Biochemist: The target is D,D-heptose 1,7-bisphosphate phosphatase from the Bacteroidota/Chlorobiota group: MPDNKAIFFDRDGIINYRIVGGYVESKHQFKFIPDFFDLFYLIKKIGYLAIIISNQQGVGKGILSLEDLEQIHSYMQKRLIDIFGFGFDDIYYCTDLTGSGSFRRKPNHGMLLEAIEKWNIDPKSSYMIGDSLTDVIAGKKAGTKTILINHYLTEKPVEADYLFKNLYQVADFLI

The starting nanobody, numbered sequentially rather than by an antibody scheme, is: EVQLVESGGGLVQAGGSLRLSCVASGIGADLEVVAWYRQPPGNERDWVATIIQRSTAYADSVKGRFTVSRDNAKNTLYLQMNSLEPEDTATYYCWDALKDIWGQGTLVTVSS

Modelled complex:
């Protein structure tokens, strides 16, 4: 029987600000969204695993190396550990290109299934949080509850279970 | 540029209390995500507590004894230290985690 619950996070647009028209290529471009910190602390305190599920086709396009991506993730983890004494429990990324037929690349759910198996996670007790329908569809396919973050939408898309404007509202919801 | 200045350190007997202050000044000074660290003599810096907008986190070694609070009008963070023990002897630093800026530190000495 699965005995863990998780919050699955998209990275860009949820943990860190997106680069408009581009990719985060170095730690110097990685800027945390401040809303993330209270949510991250809350979910760890109340017993969720925190896991990243991220499409990173910039690596597949050759815009940044795999080493660059690993350095960005190491920087992120070190900052979180320095702030809280803990970081994400795991990080999954897919470098496959759009249109490649990849099972791992969102909106497919291969990365979520890898994490669910590795960590013995109950998807029905877990959430996928993202800022695009790609995230929501992947979470739904994996059997998680789904949260869409969008500042401007006033009506929940049918594909999402919940719609919030920011991560403070997610924190309020999960209490 | 932003500067952080700690104060309130000193000599105190075991079982006593001290309140440390961390004042942020300069253009863009705020205290969105701030941590207290301490460096015991001859040792590395250890995490003590973090304060964010809605939550505070504490190291196990100080839970129940130390309390972080803030006064946003003064751009000041406080560390209230109660039931002090000799092992709390250290230089205490505040750290703005988003700007990666450290204060100069304030020495706390707890005598037995």
């Amino acid at each position: 029987m699965p005995d863990n619950k998780a919050i699955f996070f998209d990275r860009d647009g949820i943990i860190n600000y997106r680069i408009v028209g581009g990719y985060v290529e170095s730690k110097h471009q990685f800027k945390f969204i401040p809303d993330f910190f209270d949510l991250f602390y809350l979910i760890k305190k109340i017993g969720y695993l925190a896991i990243i599920i991220s499409n990173q086709q910039g690596v597949g396009k050759g815009i940044l190396s795999l080493e660059d991506l690993e350095q960005i993730h190491s920087y992120m983890q070190k900052r979180l550990i320095d702030i809280f004494g803990f970081g994400f429990d795991d990080i999954y990324y897919c470098t496959d290109l759009t249109g490649s037929g990849s099972f791992r690349r969102k909106p497919n759910h291969g990365m979520l299934l890898e994490a669910i198996e590795k960590w013995n996670i109950d998807p029905k007790s877990s959430y996928m949080i993202g800022d695009s329908l790609t995230d929501v569809i992947a979470g739904k396919k994996a059997g998680t509850k789904t949260i869409l973050i969008n500042h401007y939408l006033t009506e929940k898309p049918v594909e999402a279970d919940y719609l919030f404007k920011n991560l403070y509202q997610v924190a309020d919801f999960l209490i | 540029e932003v500067q952080l200045v700690e104060s309130g350190g000193g000599l105190v007997q075991a079982g006593g209390s001290l309140r440390l202050s961390c004042v942020a000044s300069g253009i863009g000074a705020d205290l969105e995500v701030v941590a207290w660290y301490r460096q015991p003599p001859g040792n590395e810096r250890d995490w003590v507590a973090t304060i964010i907008q809605r939550s505070t986190a504490y190291a196990d070694s100080v839970k129940g004894r130390f309390t972080v609070s803030r006064d946003n009008a003064k751009n000041t963070l406080y560390l209230q230290m109660n039931s002090l023990e000799p092992e709390d002897t250290a230089t205490y630093y505040c750290w703005d985690a988003l700007k990666d800026i450290w204060g100069q530190g304030t020495l706390v000495t707890v005598s037995s």

Structural biologist: Nothing here is measured; all structures and effects on binding are computed predictions.

Biochemist: What does T50I in the binder's CDR2 do to binding?

Structural biologist: T50 rests against the target's I83 and hydrogen-bonds to its backbone. The predicted result is decline, and a steep one. The variant has no reliable bound structure. Isoleucine lacks a hydroxyl, so losing that hydrogen bond is a likely cause.

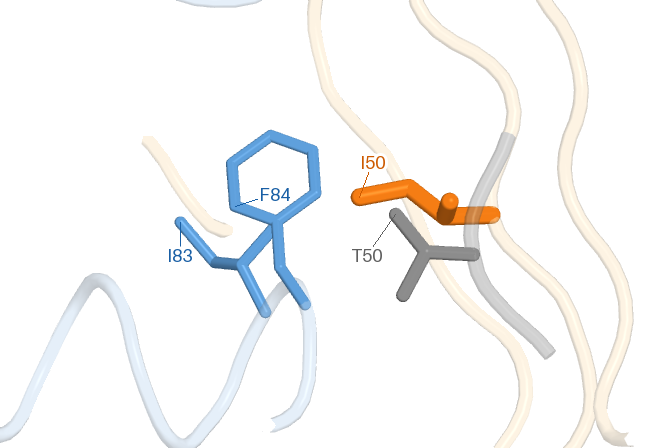
T50I beside target I83 and F84, with the old side chain gray, the new one orange and target residues blue. Here and below, any dashes link polar atoms that lie close in one sampled model; the text follows the consensus of the predictions, so the two can differ.

Biochemist: S55 in CDR2 touches target Y41 and hydrogen-bonds to target D38 through both backbone and side chain. Does S55L gain or lose affinity against the baseline, our best design so far?

Structural biologist: It loses a great deal of predicted affinity, and its placement is uncertain. Leucine gives up serine's hydroxyl, apparently without enough in return.

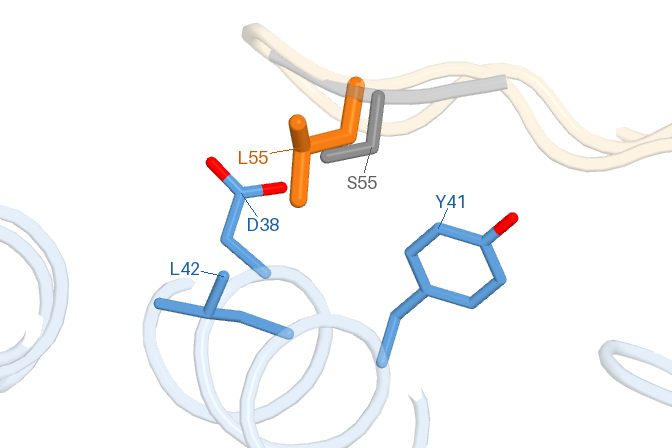
S55L with target D38, Y41 and L42.

Biochemist: L98 in CDR3 lies against target F37. Is binding preserved, improved or reduced after L98I?

Structural biologist: Reduced, by prediction, with no dependable contacts to inspect. Both residues are hydrophobic, so shape may matter: isoleucine branches closer to the backbone.

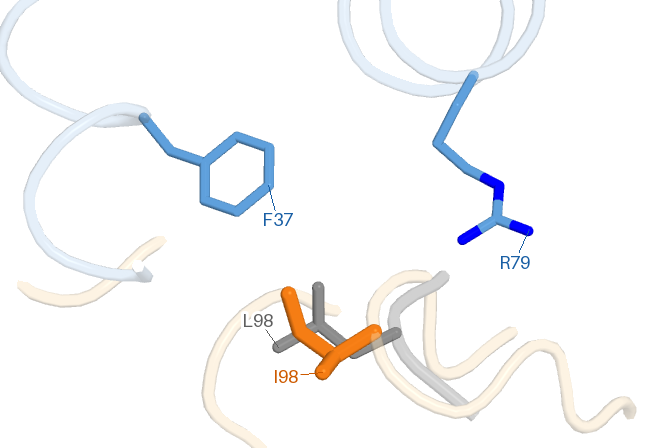
L98I with target F37 and R79.

Biochemist: Suppose the baseline acquires S55I, replacing the serine that meets target D38 and Y41. Which way would binding move?

Structural biologist: Downward is the expectation. No clear binding mode emerges. Like leucine, isoleucine probably fails to make up for the lost hydrogen bonding.

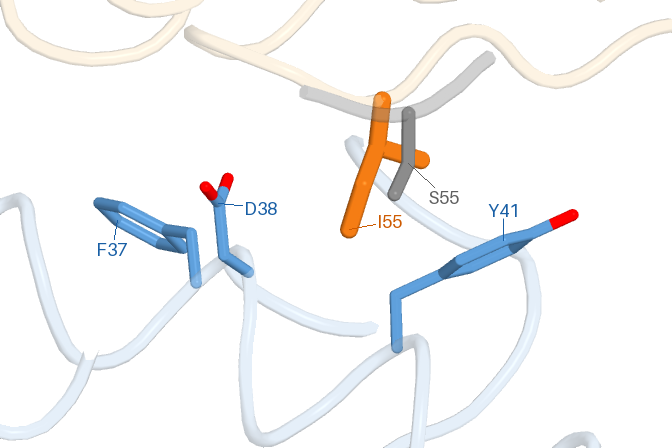
S55I with target F37, D38 and Y41.

Biochemist: Q53 in CDR2 only grazes target D38 and Y168. Should Q53N be avoided?

Structural biologist: Yes, predicted binding drops sharply, and the complex cannot be modelled with confidence. The change merely shortens the side chain by one carbon, and those faint contacts don't explain the loss.

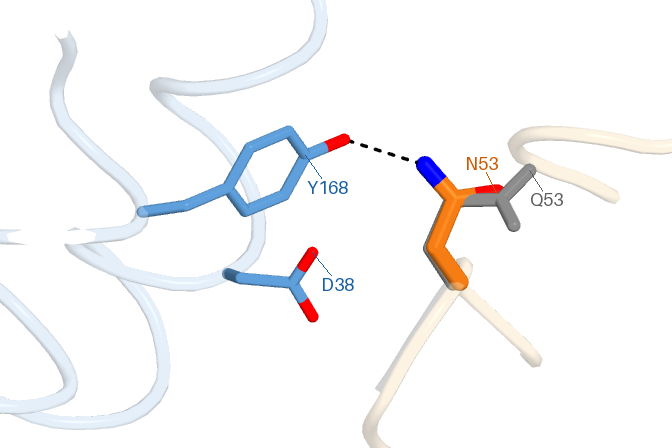
Q53N with target D38 and Y168.

Biochemist: Give me a verdict on L98D, which replaces the leucine touching target F37.

Structural biologist: Decline, predicted to be severe. The variant finds no convincing position on the target. A short, charged aspartate is presumably a poor partner for a nonpolar ring.

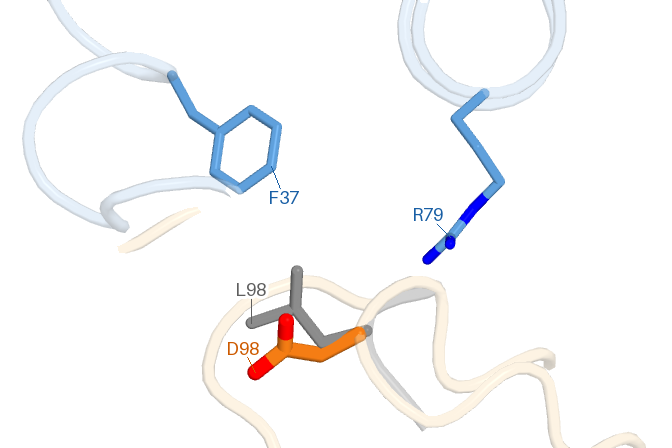
L98D with target F37 and R79.

Biochemist: T50G removes the side chain that meets target I83. Does that gain or lose affinity?

Structural biologist: It loses heavily in the prediction, leaving no trustworthy complex. With both isoleucine and glycine faring badly, I infer that threonine's small size and its hydrogen bond to the target backbone suit this spot.

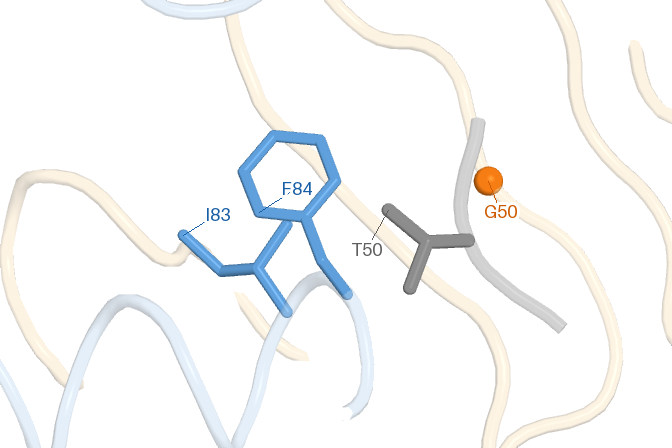
T50G with target I83 and F84.

Biochemist: S55F replaces the serine that bonds to target D38 and touches Y41. Is binding preserved, improved or reduced?

Structural biologist: Improved, as modelled, so S55F joins the baseline. F55 loses the hydrogen bonds but lies against target D38, Y41 and L42. Elsewhere, binder R54 gains a salt bridge to target D38, binder L98 reaches target P34, and binder D100 settles against target R79, while binder W47 loses touch with target F84. Serine's bonds are evidently replaceable, and a broad, flat ring may cover this helical surface better than a branched chain.

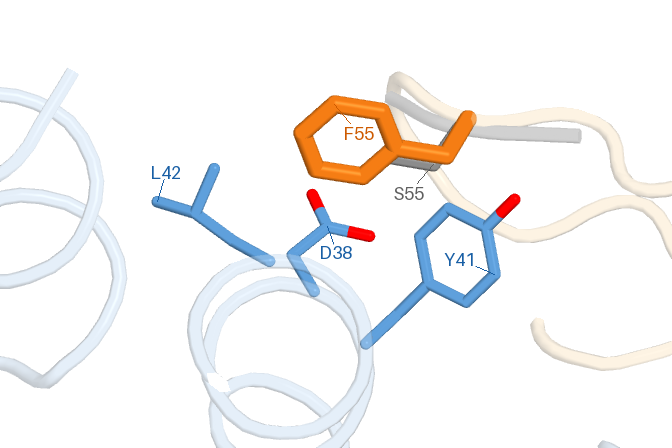
S55F with target D38, Y41 and L42.

Biochemist: If F55H replaces that ring against target D38, Y41 and L42, where would binding go?

Structural biologist: Far downward, the prediction says, with no reliable bound arrangement. Histidine is aromatic but smaller and more polar, which suggests that phenylalanine's hydrophobic surface matters as well as its flatness.

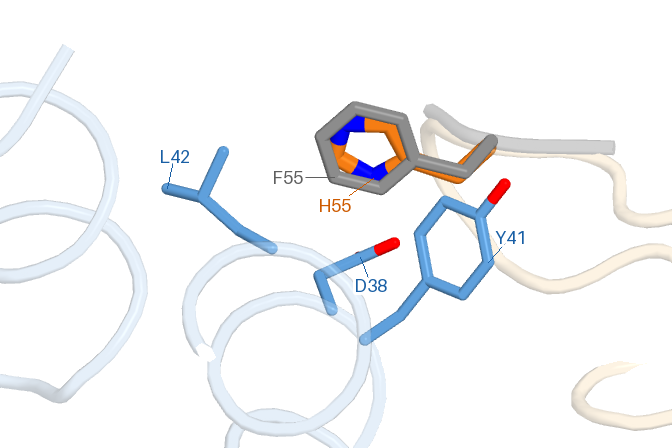
F55H with target D38, Y41 and L42.

Biochemist: A57 in CDR2 also touches target Y41. Should A57V be avoided?

Structural biologist: No, it boosts predicted binding and is carried forward. V57 has the same partner, and its extra carbons probably fit more snugly against the tyrosine ring.

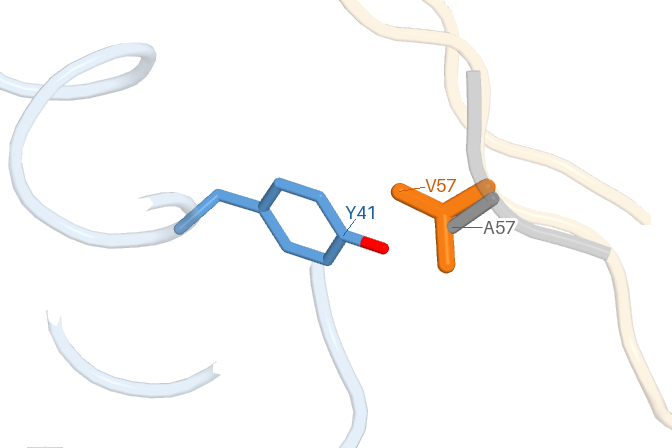
A57V with target Y41.

Biochemist: V33 in CDR1 sits against target F37 and I83. How would you sum up V33Y?

Structural biologist: Decline, and the computed drop is large. The variant cannot be placed with confidence. Tyrosine is probably too bulky for the space valine occupies.

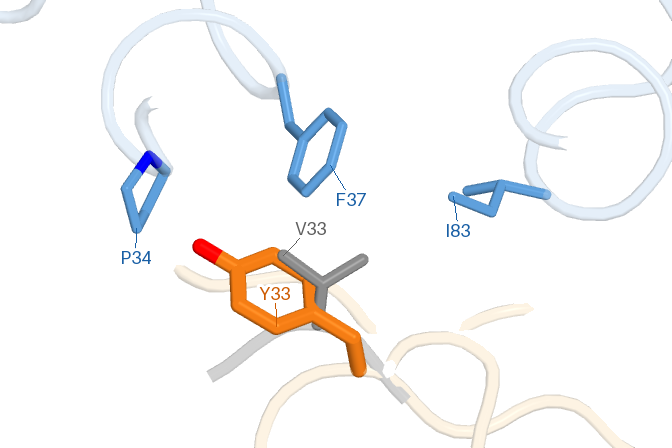
V33Y with target P34, F37 and I83.

Biochemist: V57F enlarges the residue resting on target Y41. Does it gain or lose affinity?

Structural biologist: Neither; predicted affinity is about the same, and the baseline keeps valine. F57 touches target F84 as well as Y41, but binder R54 loses a contact with target I175. The gain and loss may cancel.

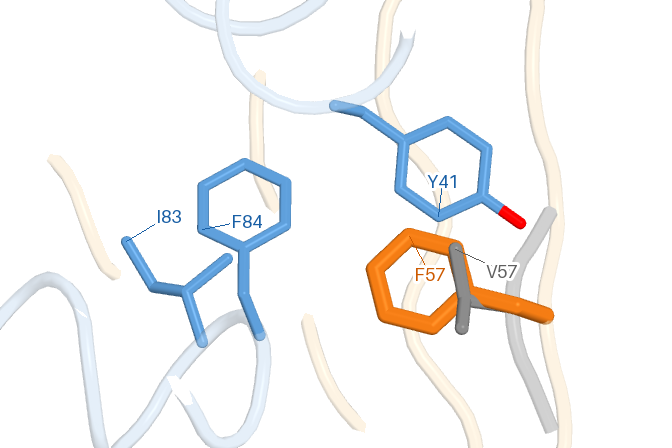
V57F with target Y41, I83 and F84.

Biochemist: E32 in CDR1 contacts target P34 in the baseline. Does E32Q preserve, improve or reduce binding?

Structural biologist: It improves modelled binding and enters the baseline. Q32 still rests on the proline, so the contacts alone don't explain why. A neutral amide may be easier to shield from water, or it may ease repulsion from acidic target residues such as D35 and D38.

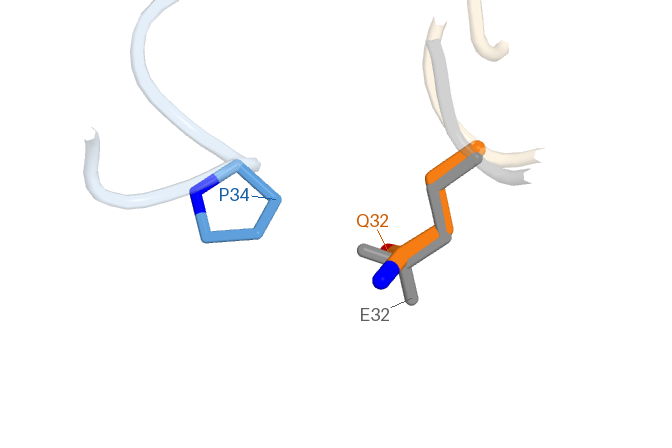
E32Q with target P34.

Biochemist: Binder Q53 now lies against target Y168, and its backbone hydrogen-bonds to target D38. Which way would Q53R move binding?

Structural biologist: Upward, by prediction, and the change is kept. R53 retains both contacts, while binder R54 comes away from target Y168. R53 forms no salt bridge, but its positive charge may complement this acidic region from a distance.

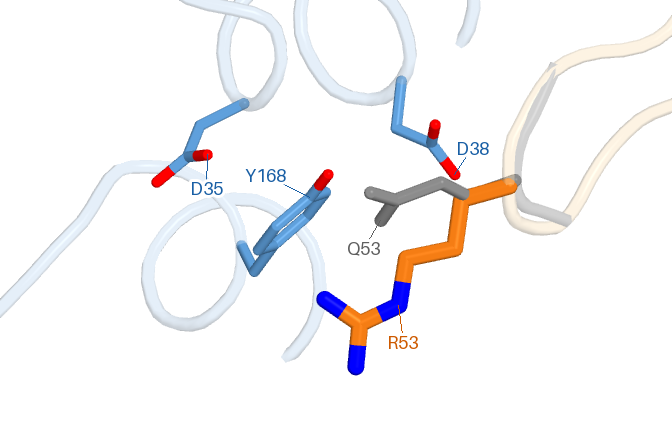
Q53R with target D35, D38 and Y168.

Biochemist: Binder L98 now touches both P34 and F37 on the target. Should L98K be avoided?

Structural biologist: Yes, expected binding falls steeply. K98 still reaches P34 but loses F37. Together with isoleucine and aspartate, this suggests that the ring needs a partner with both leucine's shape and its nonpolar character.

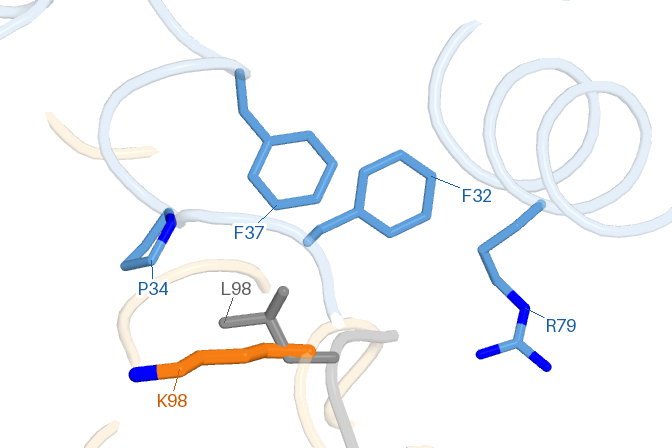
L98K with target F32, P34, F37 and R79.

Biochemist: Which design comes out best overall?

Structural biologist: The one carrying E32Q, Q53R, S55F and A57V. It is predicted to bind far better than the start, with a confidently modelled interface. Its sequence is: EVQLVESGGGLVQAGGSLRLSCVASGIGADLQVVAWYRQPPGNERDWVATIIRRFTVYADSVKGRFTVSRDNAKNTLYLQMNSLEPEDTATYYCWDALKDIWGQGTLVTVSS

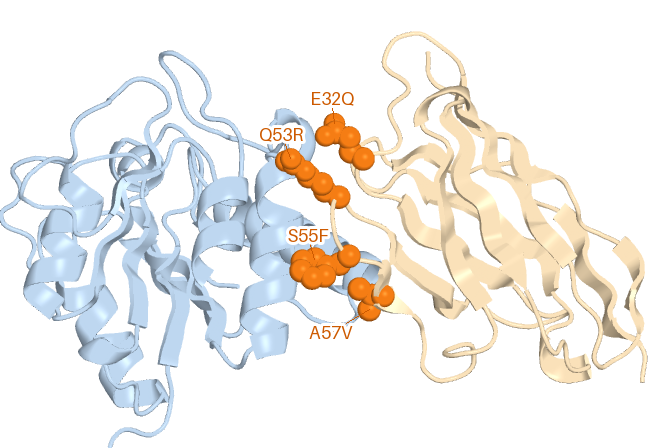
The whole final complex, with the target pale blue, the binder pale orange and side chains that differ from the start as orange spheres.

Biochemist: So what does this target want from a binder?

Structural biologist: The predictions favor close-fitting nonpolar side chains over the target's helical patch of P34, F37, Y41, L42, I83 and F84. On the binder, that means a compact valine at 33, phenylalanine at 55, valine at 57, where a larger ring brings no clear benefit, and leucine at 98. Binder I52 and W95 also cover this patch, though no variant probes them.

Polar contacts accompany that packing. Threonine is favored at binder position 50 for bonding to the backbone of target I83, along with neutral glutamine at 32 and arginine at 53. Binder R54 forms salt bridges with target D38 and D172, binder D100 pairs with target R79, and binder Y37 bonds to the backbone of target D82, although their individual worth is untested.

The predictions argue against removing the hydroxyl at binder position 50, putting a bulky ring at 33, shortening 53 to asparagine, using leucine, isoleucine or histidine at 55, and introducing either charge or different branching at 98.